Reshaping a nanobody interface with IcaR

A glutamate wedged between an isoleucine and a phenylalanine, a charge in an otherwise oily stretch of helix, is the landmark of this binding site. It belongs to the target, IcaR from Flavobacteriaceae, an HTH-type negative transcriptional regulator of the icaADBC biofilm operon. The binder is a nanobody of 118 residues. All the structures and binding effects described here come from computer prediction, not from experiments.

Target sequence: MGRKSLKGIRQKEIVEAFYKVARREGLEHASLAKVAGEMGINPSLVSHYFGSKNALIFGLIEFILASYKNFYTLDYGEPEYGSRLRNIIENLFSREWDKLIDDEVFYDCFTLVFRNENIKTAYKELHEHLRKWLTEAIEEAKRKGEVHVDDPESAADLIFILVEGSYYYLSMFDIGDEYFEKQNRYKHAALDILKFNITDTI

Starting nanobody: QVQLQESGGGLVQAGGSLRLSCAASGYSISFYAMGWYRQAPGKEREFVAAIGMLGLTNYADSVKGRFTISRDNAKNTVYLQMNSLKPEDTAVYYCAAGDFYGDEMKYWGQGTQVTVSS

Predicted complex (target, then binder):
């Protein structure tokens, strides 16, 4: 495979290569030169778009946040369980996020929340936005009679914490029976908060 | 669903300056990469500038050093400051929003005409 021309290289391709290097070697040991090596291109092409490792790290953070936003707000089309909200809950308590972003890279980047105010603000604003989005999904499900929730905002807050807590806690377990048993338990806790109307799944 | 409205286009003499604005509604631009594209008559739409959620910018070589993209998330608005304008900058300028720089723009404005006279 030949080298790509400067005109054909995208910032996204460079950030994806940086993700691979960070996943393999750790964020601390990643460099512009290693990214160029991963892509099979001259380092000057990497530096054309990202003049420093810090710029690459910011690009990686944007990639992670965009991936999380898109994962959260997936368009499900035809509801598998007869409810858009039910499909959302099933997806949030699945391994689909783990397939997009490796935990090692995610938590390496998350530590930068404590060191950079712009990164902290971006993470906070995205999470607050997603919590509001979930509230709106619960409100719609309530209007349709799919759930019996007194306070959609309070329910969304608790479910959001369950989702985030599940991702964090389960990262400490190997994939296997115990992992899935716990994941299912937390999913059912979220479903219990929502009090789904169980009589109409067809 | 993001709706984008450009403004600030017009007629300007070569060497002059113009500032384009893109007001967004229906969603916060805080969660999007934003960009400007342009299309001259009879030509394909081409990339001009993009700005990421964390403020990282990228420019087409033809405008680097002359154009500056910026965003004001509080006003839900993105800007393109165009300095040292040339007749070849004449085009319809489009605002766009997407998940990542320039490669995956999903929402587009209607465009605003910029005409640079010699």
């Amino acid at each position: 495979m030949g080298r790509k021309s400067l005109k054909g290289i995208r910032q996204k391709e460079i950030v994806e290569a940086f993700y691979k290097v960070a996943r393999r070697e750790g964020l601390e040991h990643a460099s512009l030169a290693k990214v160029a090596g991963e892509m099979g291109i001259n380092p000057s092409l990497v530096s054309h778009y990202f003049g420093s490792k810090n710029a690459l790290i910011f690009g990686l953070i944007e990639f992670i946040l965009a991936s999380y936003k898109n994962f959260y707000t997936l368009d499900y089309g035809e509801p598998e369980y007869g409810s858009r909200l039910r499909n959302i809950i099933e997806n949030l308590f699945s391994r689909e996020w783990d397939k997009l972003i490796d935990d090692e890279v995610f938590y390496d980047c998350f530590t930068l929340v404590f060191r950079n105010e712009n990164i902290k603000t971006a993470y906070k604003e995205l999470h607050e936005h997603l919590r509001k989005w979930l509230t709106e999904a619960i409100e719609e499900a309530k209007r349709k009679g799919e759930v019996h929730v007194d306070d959609p905002e309070s329910a969304a807050d608790l479910i959001f914490i369950l989702v985030e807590g599940s991702y964090y806690y389960l990262s400490m377990f190997d994939i296997g029976d115990e992992y899935f048993e716990k994941q299912n338990r937390y999913k059912h806790a979220a479903l219990d908060i929502l009090k789904f109307n169980i009589t109409d799944t067809i | 669903q993001v709706q984008l409205q450009e403004s600030g286009g017009g007629l300007v003499q070569a060497g002059g300056s113009l500032r384009l604005s893109c007001a967004a509604s229906g969603y916060s631009i805080s969660f999007y990469a934003m960009g400007w594209y342009r299309q001259a008559p009879g030509k394909e739409r081409e990339f001009v500038a993009a700005i990421g959620m964390l403020g990282l910018t990228n420019y087409a070589d033809s405008v680097k050093g002359r154009f500056t993209i910026s965003r004001d998330n509080a006003k839900n608005t993105v800007y393109l400051q165009m300095n040292s304008l040339k007749p070849e900058d004449t085009a319809v300028y489009y605002c766009a929003a997407g998940d990542f720089y320039g490669d995956e723009m999903k929402y587009w404005g209607q465009g605003t005409q910029v005409t640079v006279s010699s």

Residues are numbered sequentially along each chain, not by an antibody scheme. Every mutation is in the nanobody, and each design is built on and compared with the working design, the best one so far.

1. Leu56→Ser, in CDR2, is predicted to destabilize the complex. The leucine rests against target Phe58, a natural pairing of a branched hydrocarbon with an aromatic ring. Serine is short and polar, so it probably cannot cover that surface. The mutant has no reliable predicted pose, which leaves its own contacts unknown, and the starting sequence remains the working design.

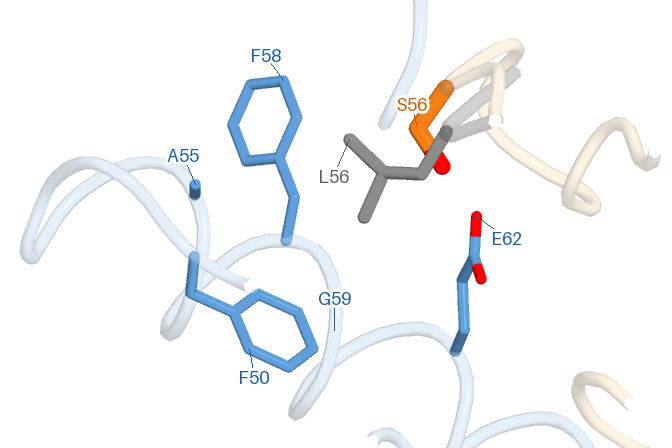
Leu56→Ser near target Phe50, Phe58 and Glu62, with the old side chain in gray, the new one in orange and target residues in blue. The close-ups each come from a single predicted structure, whose polar contacts are dashed; the discussion ignores those that don't recur across predictions.

2. With Asp99→Pro in CDR3, the prediction is a less stable complex. The aspartate forms a salt bridge with target Lys69 and a hydrogen bond with target Asn70. Proline's side chain can do neither, and its ring also restricts the loop backbone. Either could matter, but the model cannot place this mutant with confidence. Asp99 stays.

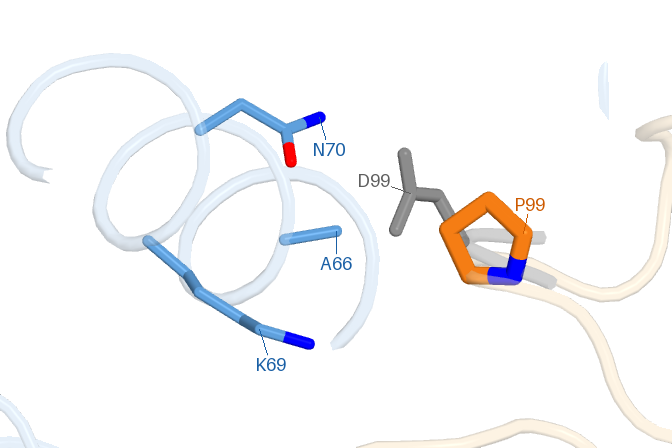
Asp99→Pro beside target Ala66, Lys69 and Asn70.

3. Leu56→Met + Phe100→Ala is expected to destabilize the complex, and neither mutation is kept. Methionine offers a flexible, unbranched chain where leucine meets target Phe58. In CDR3, alanine removes the ring that lies against target Lys12, Val15 and Phe63. Lost nonpolar contact is a plausible cause, though the pose is uncertain and the two effects cannot be separated.

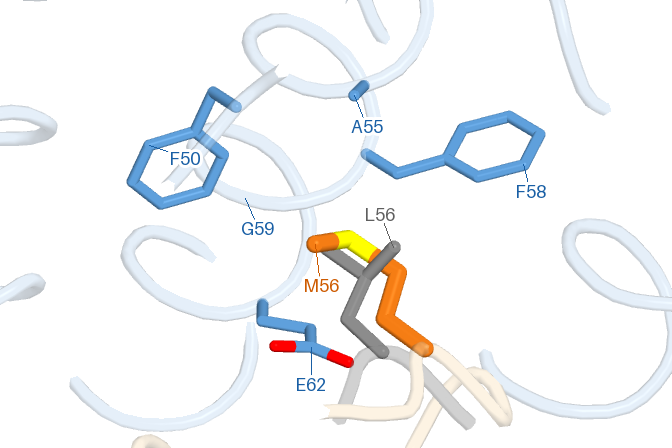
Leu56→Met among target Phe50, Ala55, Phe58 and Glu62.

4. Phe31→Lys, in CDR1, is predicted to destabilize the complex severely. The phenylalanine sits among target Lys69, Glu125, Leu126 and His129, where its flat ring can meet the leucine and the nonpolar parts of the other side chains. A lysine might seem a good partner for Glu125, but it gives up the ring and brings a positive charge toward Lys69. No trustworthy pose emerges, and Phe31 is retained.

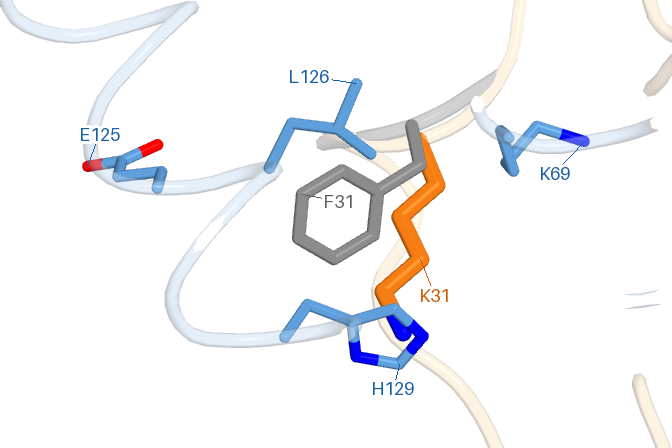
Phe31→Lys, laid onto the earlier design's pose, with target Lys69, Glu125, Leu126 and His129.

5. For Phe31→Arg, the computed destabilization is also large. Arginine has a flat end group that can stack on rings such as that of target His129, yet it is still charged and costly to shield from water. Its placement is unresolved, but together with the lysine result it suggests that this patch disfavors a positive side chain. The working design is unchanged.

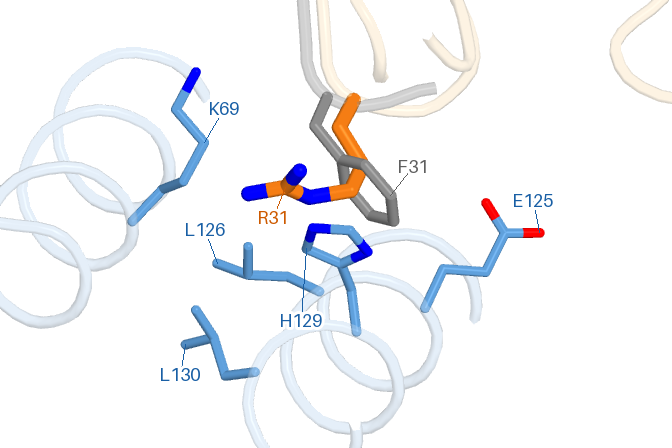
Phe31→Arg next to target Lys69, Glu125, Leu126 and His129.

6. Asp99→Ile destabilizes the modelled complex and is set aside. Isoleucine leaves the backbone freer than proline does, but it is equally unable to bond with target Lys69 and Asn70. Although the mutant's pose is again doubtful, the two results imply that these polar partners are useful in the starting arrangement.

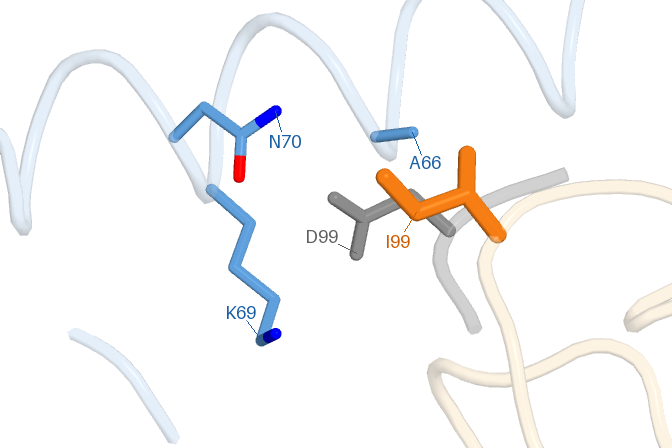
Asp99→Ile with target Ala66, Lys69 and Asn70.

7. The CDR2 pair Gly55→Thr + Leu56→Gly is predicted to destabilize the complex. Gly55 only grazes target Glu62, and threonine adds bulk while narrowing the backbone shapes available there. Glycine at position 56 removes the whole side chain that meets target Phe58. With no dependable pose, neither change can be singled out, and both are dropped.

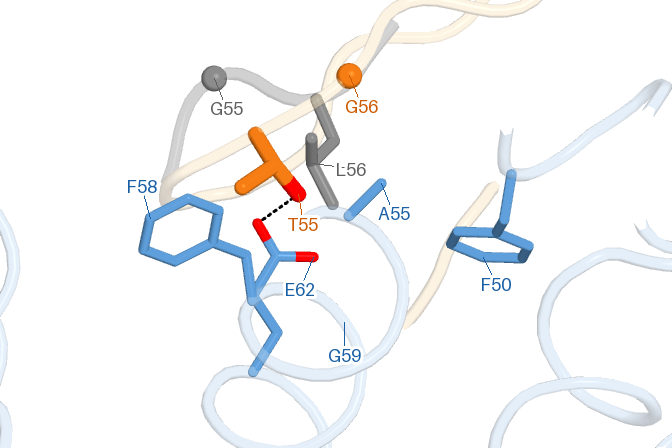
Gly55→Thr + Leu56→Gly near target Phe50, Phe58 and Glu62.

8. A less stable complex is the prediction for Phe100→Glu. The mutation puts a negative charge where the ring meets target Lys12, Val15 and Phe63. Pairing with Lys12 is conceivable, but the valine and phenylalanine offer a carboxylate no compensation for lost water, and target Glu62 is nearby. This remains an inference, since the model settles on no clear arrangement. The mutation is discarded.

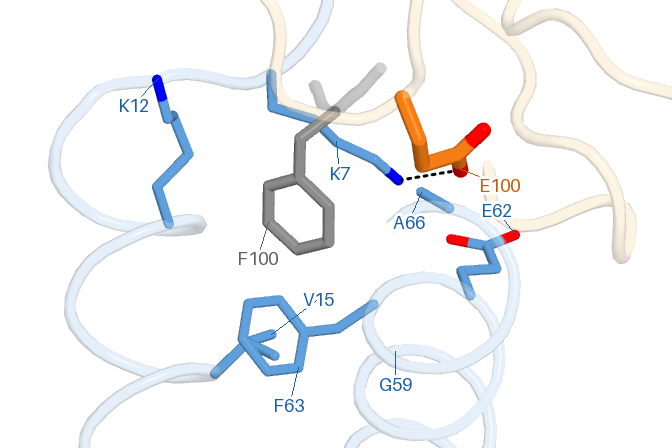
Phe100→Glu among target Lys12, Val15, Glu62 and Phe63.

9. Leu56→Phe is expected to destabilize the complex, so leucine stays. A second ring could in principle stack against target Phe58, but no convincing pose supports that idea. Since serine fares poorly too, the position may depend on leucine's size and shape as well as its nonpolar character.

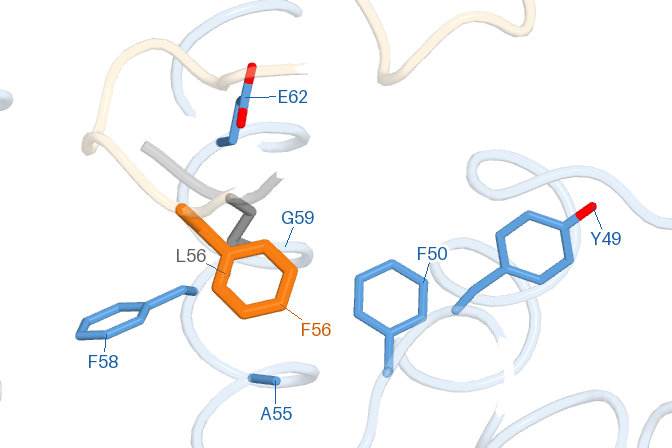
Leu56→Phe beside target Tyr49, Phe50 and Phe58.

10. Phe100→Lys strongly destabilizes the predicted complex and is not adopted. Like glutamate, lysine brings a charge to the nonpolar surface of target Val15 and Phe63. It may also be repelled by target Lys12, which would account for the heavier penalty, though its position cannot be pinned down.

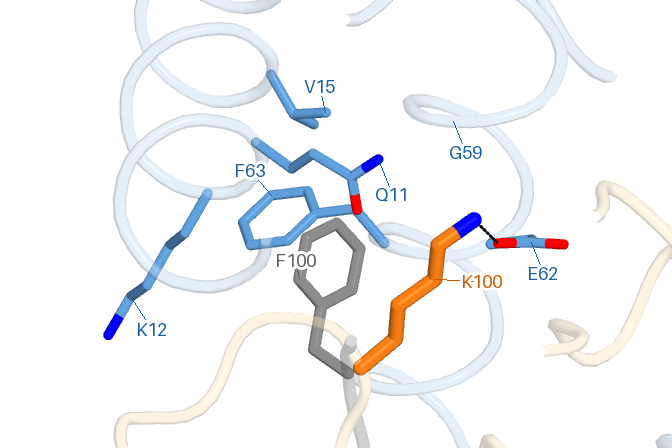
Phe100→Lys with target Lys12, Val15, Glu62 and Phe63.

11. Asp103→Thr, in CDR3, is predicted to destabilize the complex. The aspartate lies against target Arg10, in a stretch rich in basic residues. No salt bridge is modelled between them, but a neutral threonine would forfeit any general attraction to that region. The mutant's pose is too uncertain to confirm this, and Asp103 remains.

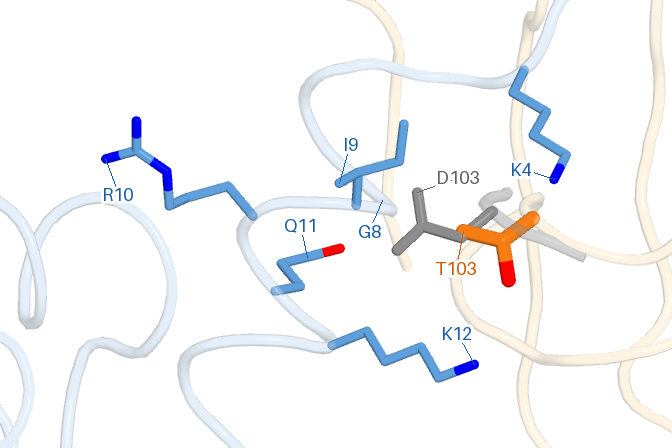
Asp103→Thr near target Arg10, Gln11 and Lys12.

12. Together, Phe31→Arg + Glu104→Asp are computed to destabilize the complex. Arginine again replaces the ring that meets target Lys69, Glu125, Leu126 and His129, while aspartate shortens a CDR3 residue with no consistent target contact at this stage. The penalty is milder than for arginine alone, a difference that the contacts do not explain, as neither mutant is placed reliably. The starting sequence is still the working design.

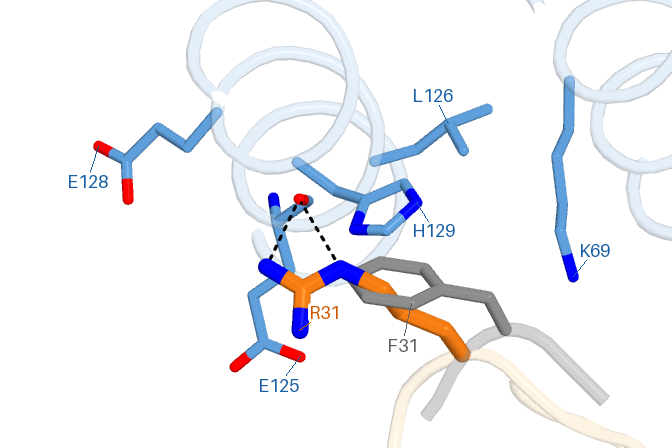
Phe31→Arg among target Lys69, Glu125, Leu126 and His129.

13. Gly52→His, in CDR2, is predicted to stabilize the complex and becomes the working design. Glycine makes only glancing contact with target Glu62. Histidine hydrogen-bonds to target Gln11 and Glu62 and lies against target Phe50 and Glu62, so its polar ring appears to suit a space lined by both polar and aromatic groups.

The nanobody also shifts. Its Phe100 leaves target Lys12 for Ala66, while its Tyr101 gains hydrogen bonds from its own backbone to target Gln11 and to the backbone of target Phe63. The contact of nanobody Tyr27 with target His129 disappears, as does the salt bridge from nanobody Asp99 to target Lys69. Lessons from the starting pose therefore need rechecking.

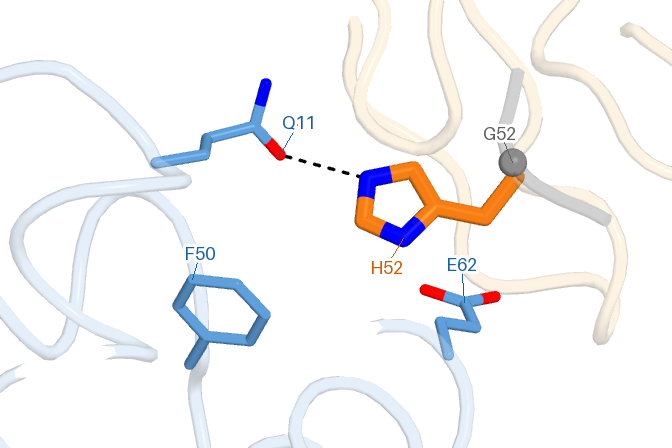
Gly52→His with target Gln11, Phe50 and Glu62.

14. Phe31→Val + Phe100→Tyr is expected to destabilize the complex relative to the His52 design. Valine keeps contact with target Leu126 and His129 and reaches Lys69, but loses Glu125. Tyrosine stays on target Ala66 and adds Lys12. The pose moves again, bringing nanobody Tyr27 to target His129 and Glu136, and nanobody Ser30 to target Glu125. These added contacts bring no net benefit. Valine may fill the patch less well than a ring, but its effect is not isolated, and both mutations are dropped.

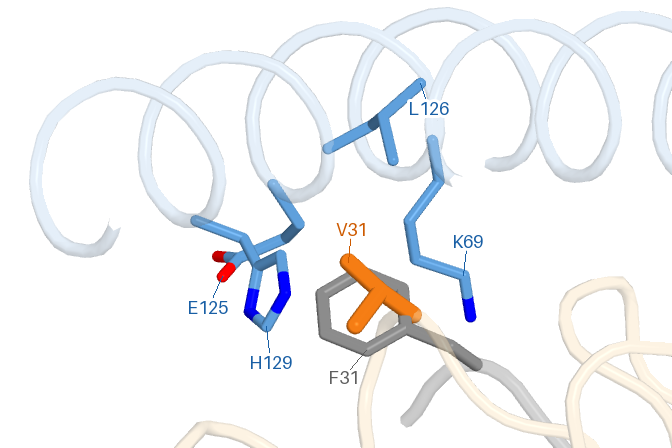
Phe31→Val beside target Lys69, Glu125, Leu126 and His129.

15. With Phe100→Gln + Tyr101→Phe, both in CDR3, the prediction is a more stable complex, and the pair enters the working design. Glutamine keeps the contact with target Ala66 and adds target Glu62. Position 100 has moved since the charged substitutions, and a neutral polar side chain seems acceptable in its new setting.

Phe101 preserves the tyrosine's contacts with target Gln11, Lys12, Val15, Gly59 and Phe63, along with its backbone hydrogen bond to Gln11. It gives up the hydrogen bonds to the backbone of target Gly59 and Phe63, which suggests that the ring matters more than the hydroxyl. The gain cannot be assigned to either mutation alone.

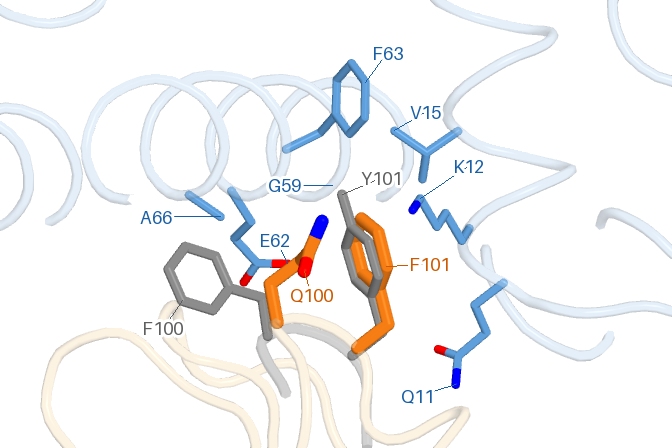
Phe100→Gln + Tyr101→Phe among target Gln11, Lys12, Val15, Glu62, Phe63 and Ala66.

16. Phe101→Trp + Glu104→Asp is predicted to destabilize the complex sharply, and the working design stands. Tryptophan retains most of the phenylalanine's contacts but loses target Gly59. Glu104 by now forms a salt bridge with target Arg10, which aspartate preserves, and nanobody Leu56 gains a contact with target Ala55. Such small changes do not readily explain so large a penalty. The bulkier ring may fit poorly, or the shorter acid may strain the loop.

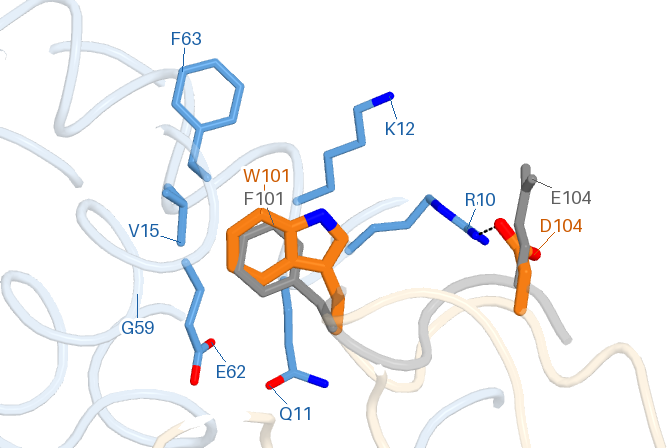
Phe101→Trp + Glu104→Asp with target Arg10, Gln11, Val15, Gly59 and Phe63.

17. Phe31→Tyr + His52→Gly greatly destabilizes the modelled complex and is not carried forward. Tyrosine adds a hydrogen bond to target His129 but loses target Lys69. Glycine gives up the histidine's hydrogen bonds to target Gln11 and Glu62 and its contact with Phe50.

As the pose shifts, nanobody Tyr27 returns to target His129, Ser28 bonds to target Glu125, and Asp99 regains its salt bridge with target Lys69. Meanwhile, nanobody Tyr32 loses its hydrogen bond to target Lys69, and Phe101 loses both its backbone bond to target Gln11 and its contact with target Phe63. Given design 13, removing the histidine is the likely main cause, although Tyr31 may contribute.

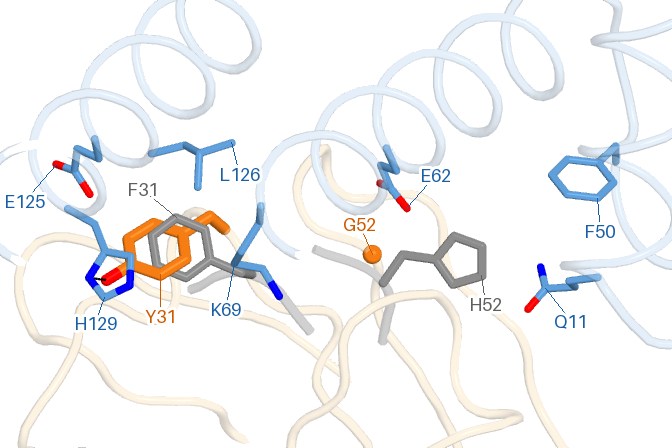
Phe31→Tyr + His52→Gly with target Gln11, Phe50, Glu62, Lys69 and His129.

The best overall is design 15, carrying Gly52→His + Phe100→Gln + Tyr101→Phe. It is predicted to form a far more stable complex than the starting nanobody, with moderate confidence in the modelled interface.

Final nanobody: QVQLQESGGGLVQAGGSLRLSCAASGYSISFYAMGWYRQAPGKEREFVAAIHMLGLTNYADSVKGRFTISRDNAKNTVYLQMNSLKPEDTAVYYCAAGDQFGDEMKYWGQGTQVTVSS

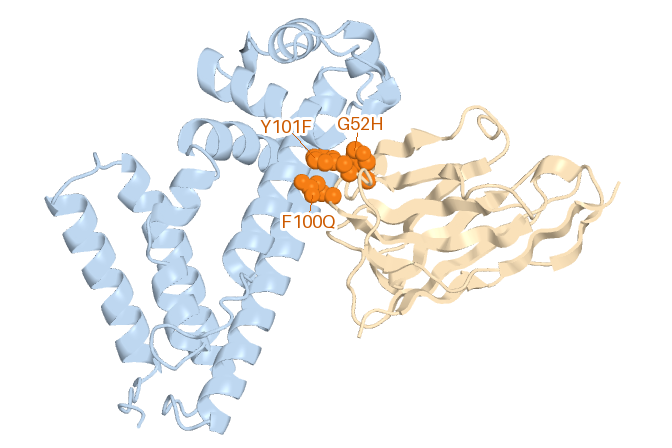
The whole final complex, with the target in pale blue, the nanobody in pale orange and the side chains that differ from the start as orange spheres.

Against IcaR, the predictions favor a binder that surrounds target Glu62 with both hydrogen bonds and nonpolar contact. In CDR2, His52 has the clearest support, linking target Gln11 and Glu62 while touching Phe50. Beside it, Met53 meets target Glu62 and Leu65, and Leu54 meets target Phe58 and Ile61 and bonds to Glu62 through its backbone, though neither was varied. Leucine is preferred at position 56, where it ends up against target Phe50.

In CDR3, the predictions favor a phenylalanine-sized ring at position 101 for the patch around target Val15, Gly59 and Phe63, paired with a neutral glutamine at 100. Acidic residues suit the basic end of the site: Asp103 hydrogen-bonds to target Gln11 and the Lys12 backbone, and Glu104 pairs with target Arg10. In CDR1, phenylalanine is the favored residue at position 31, against target Leu126 and His129, with Tyr32 bonding to target Lys69.

The changes to avoid, by these predictions, are a positive charge at 31, a return to glycine at 52, and tryptophan at 101 combined with aspartate at 104. Judged in the starting pose only, so are either charge at 100, proline or isoleucine at 99, threonine at 103, and serine or phenylalanine at 56.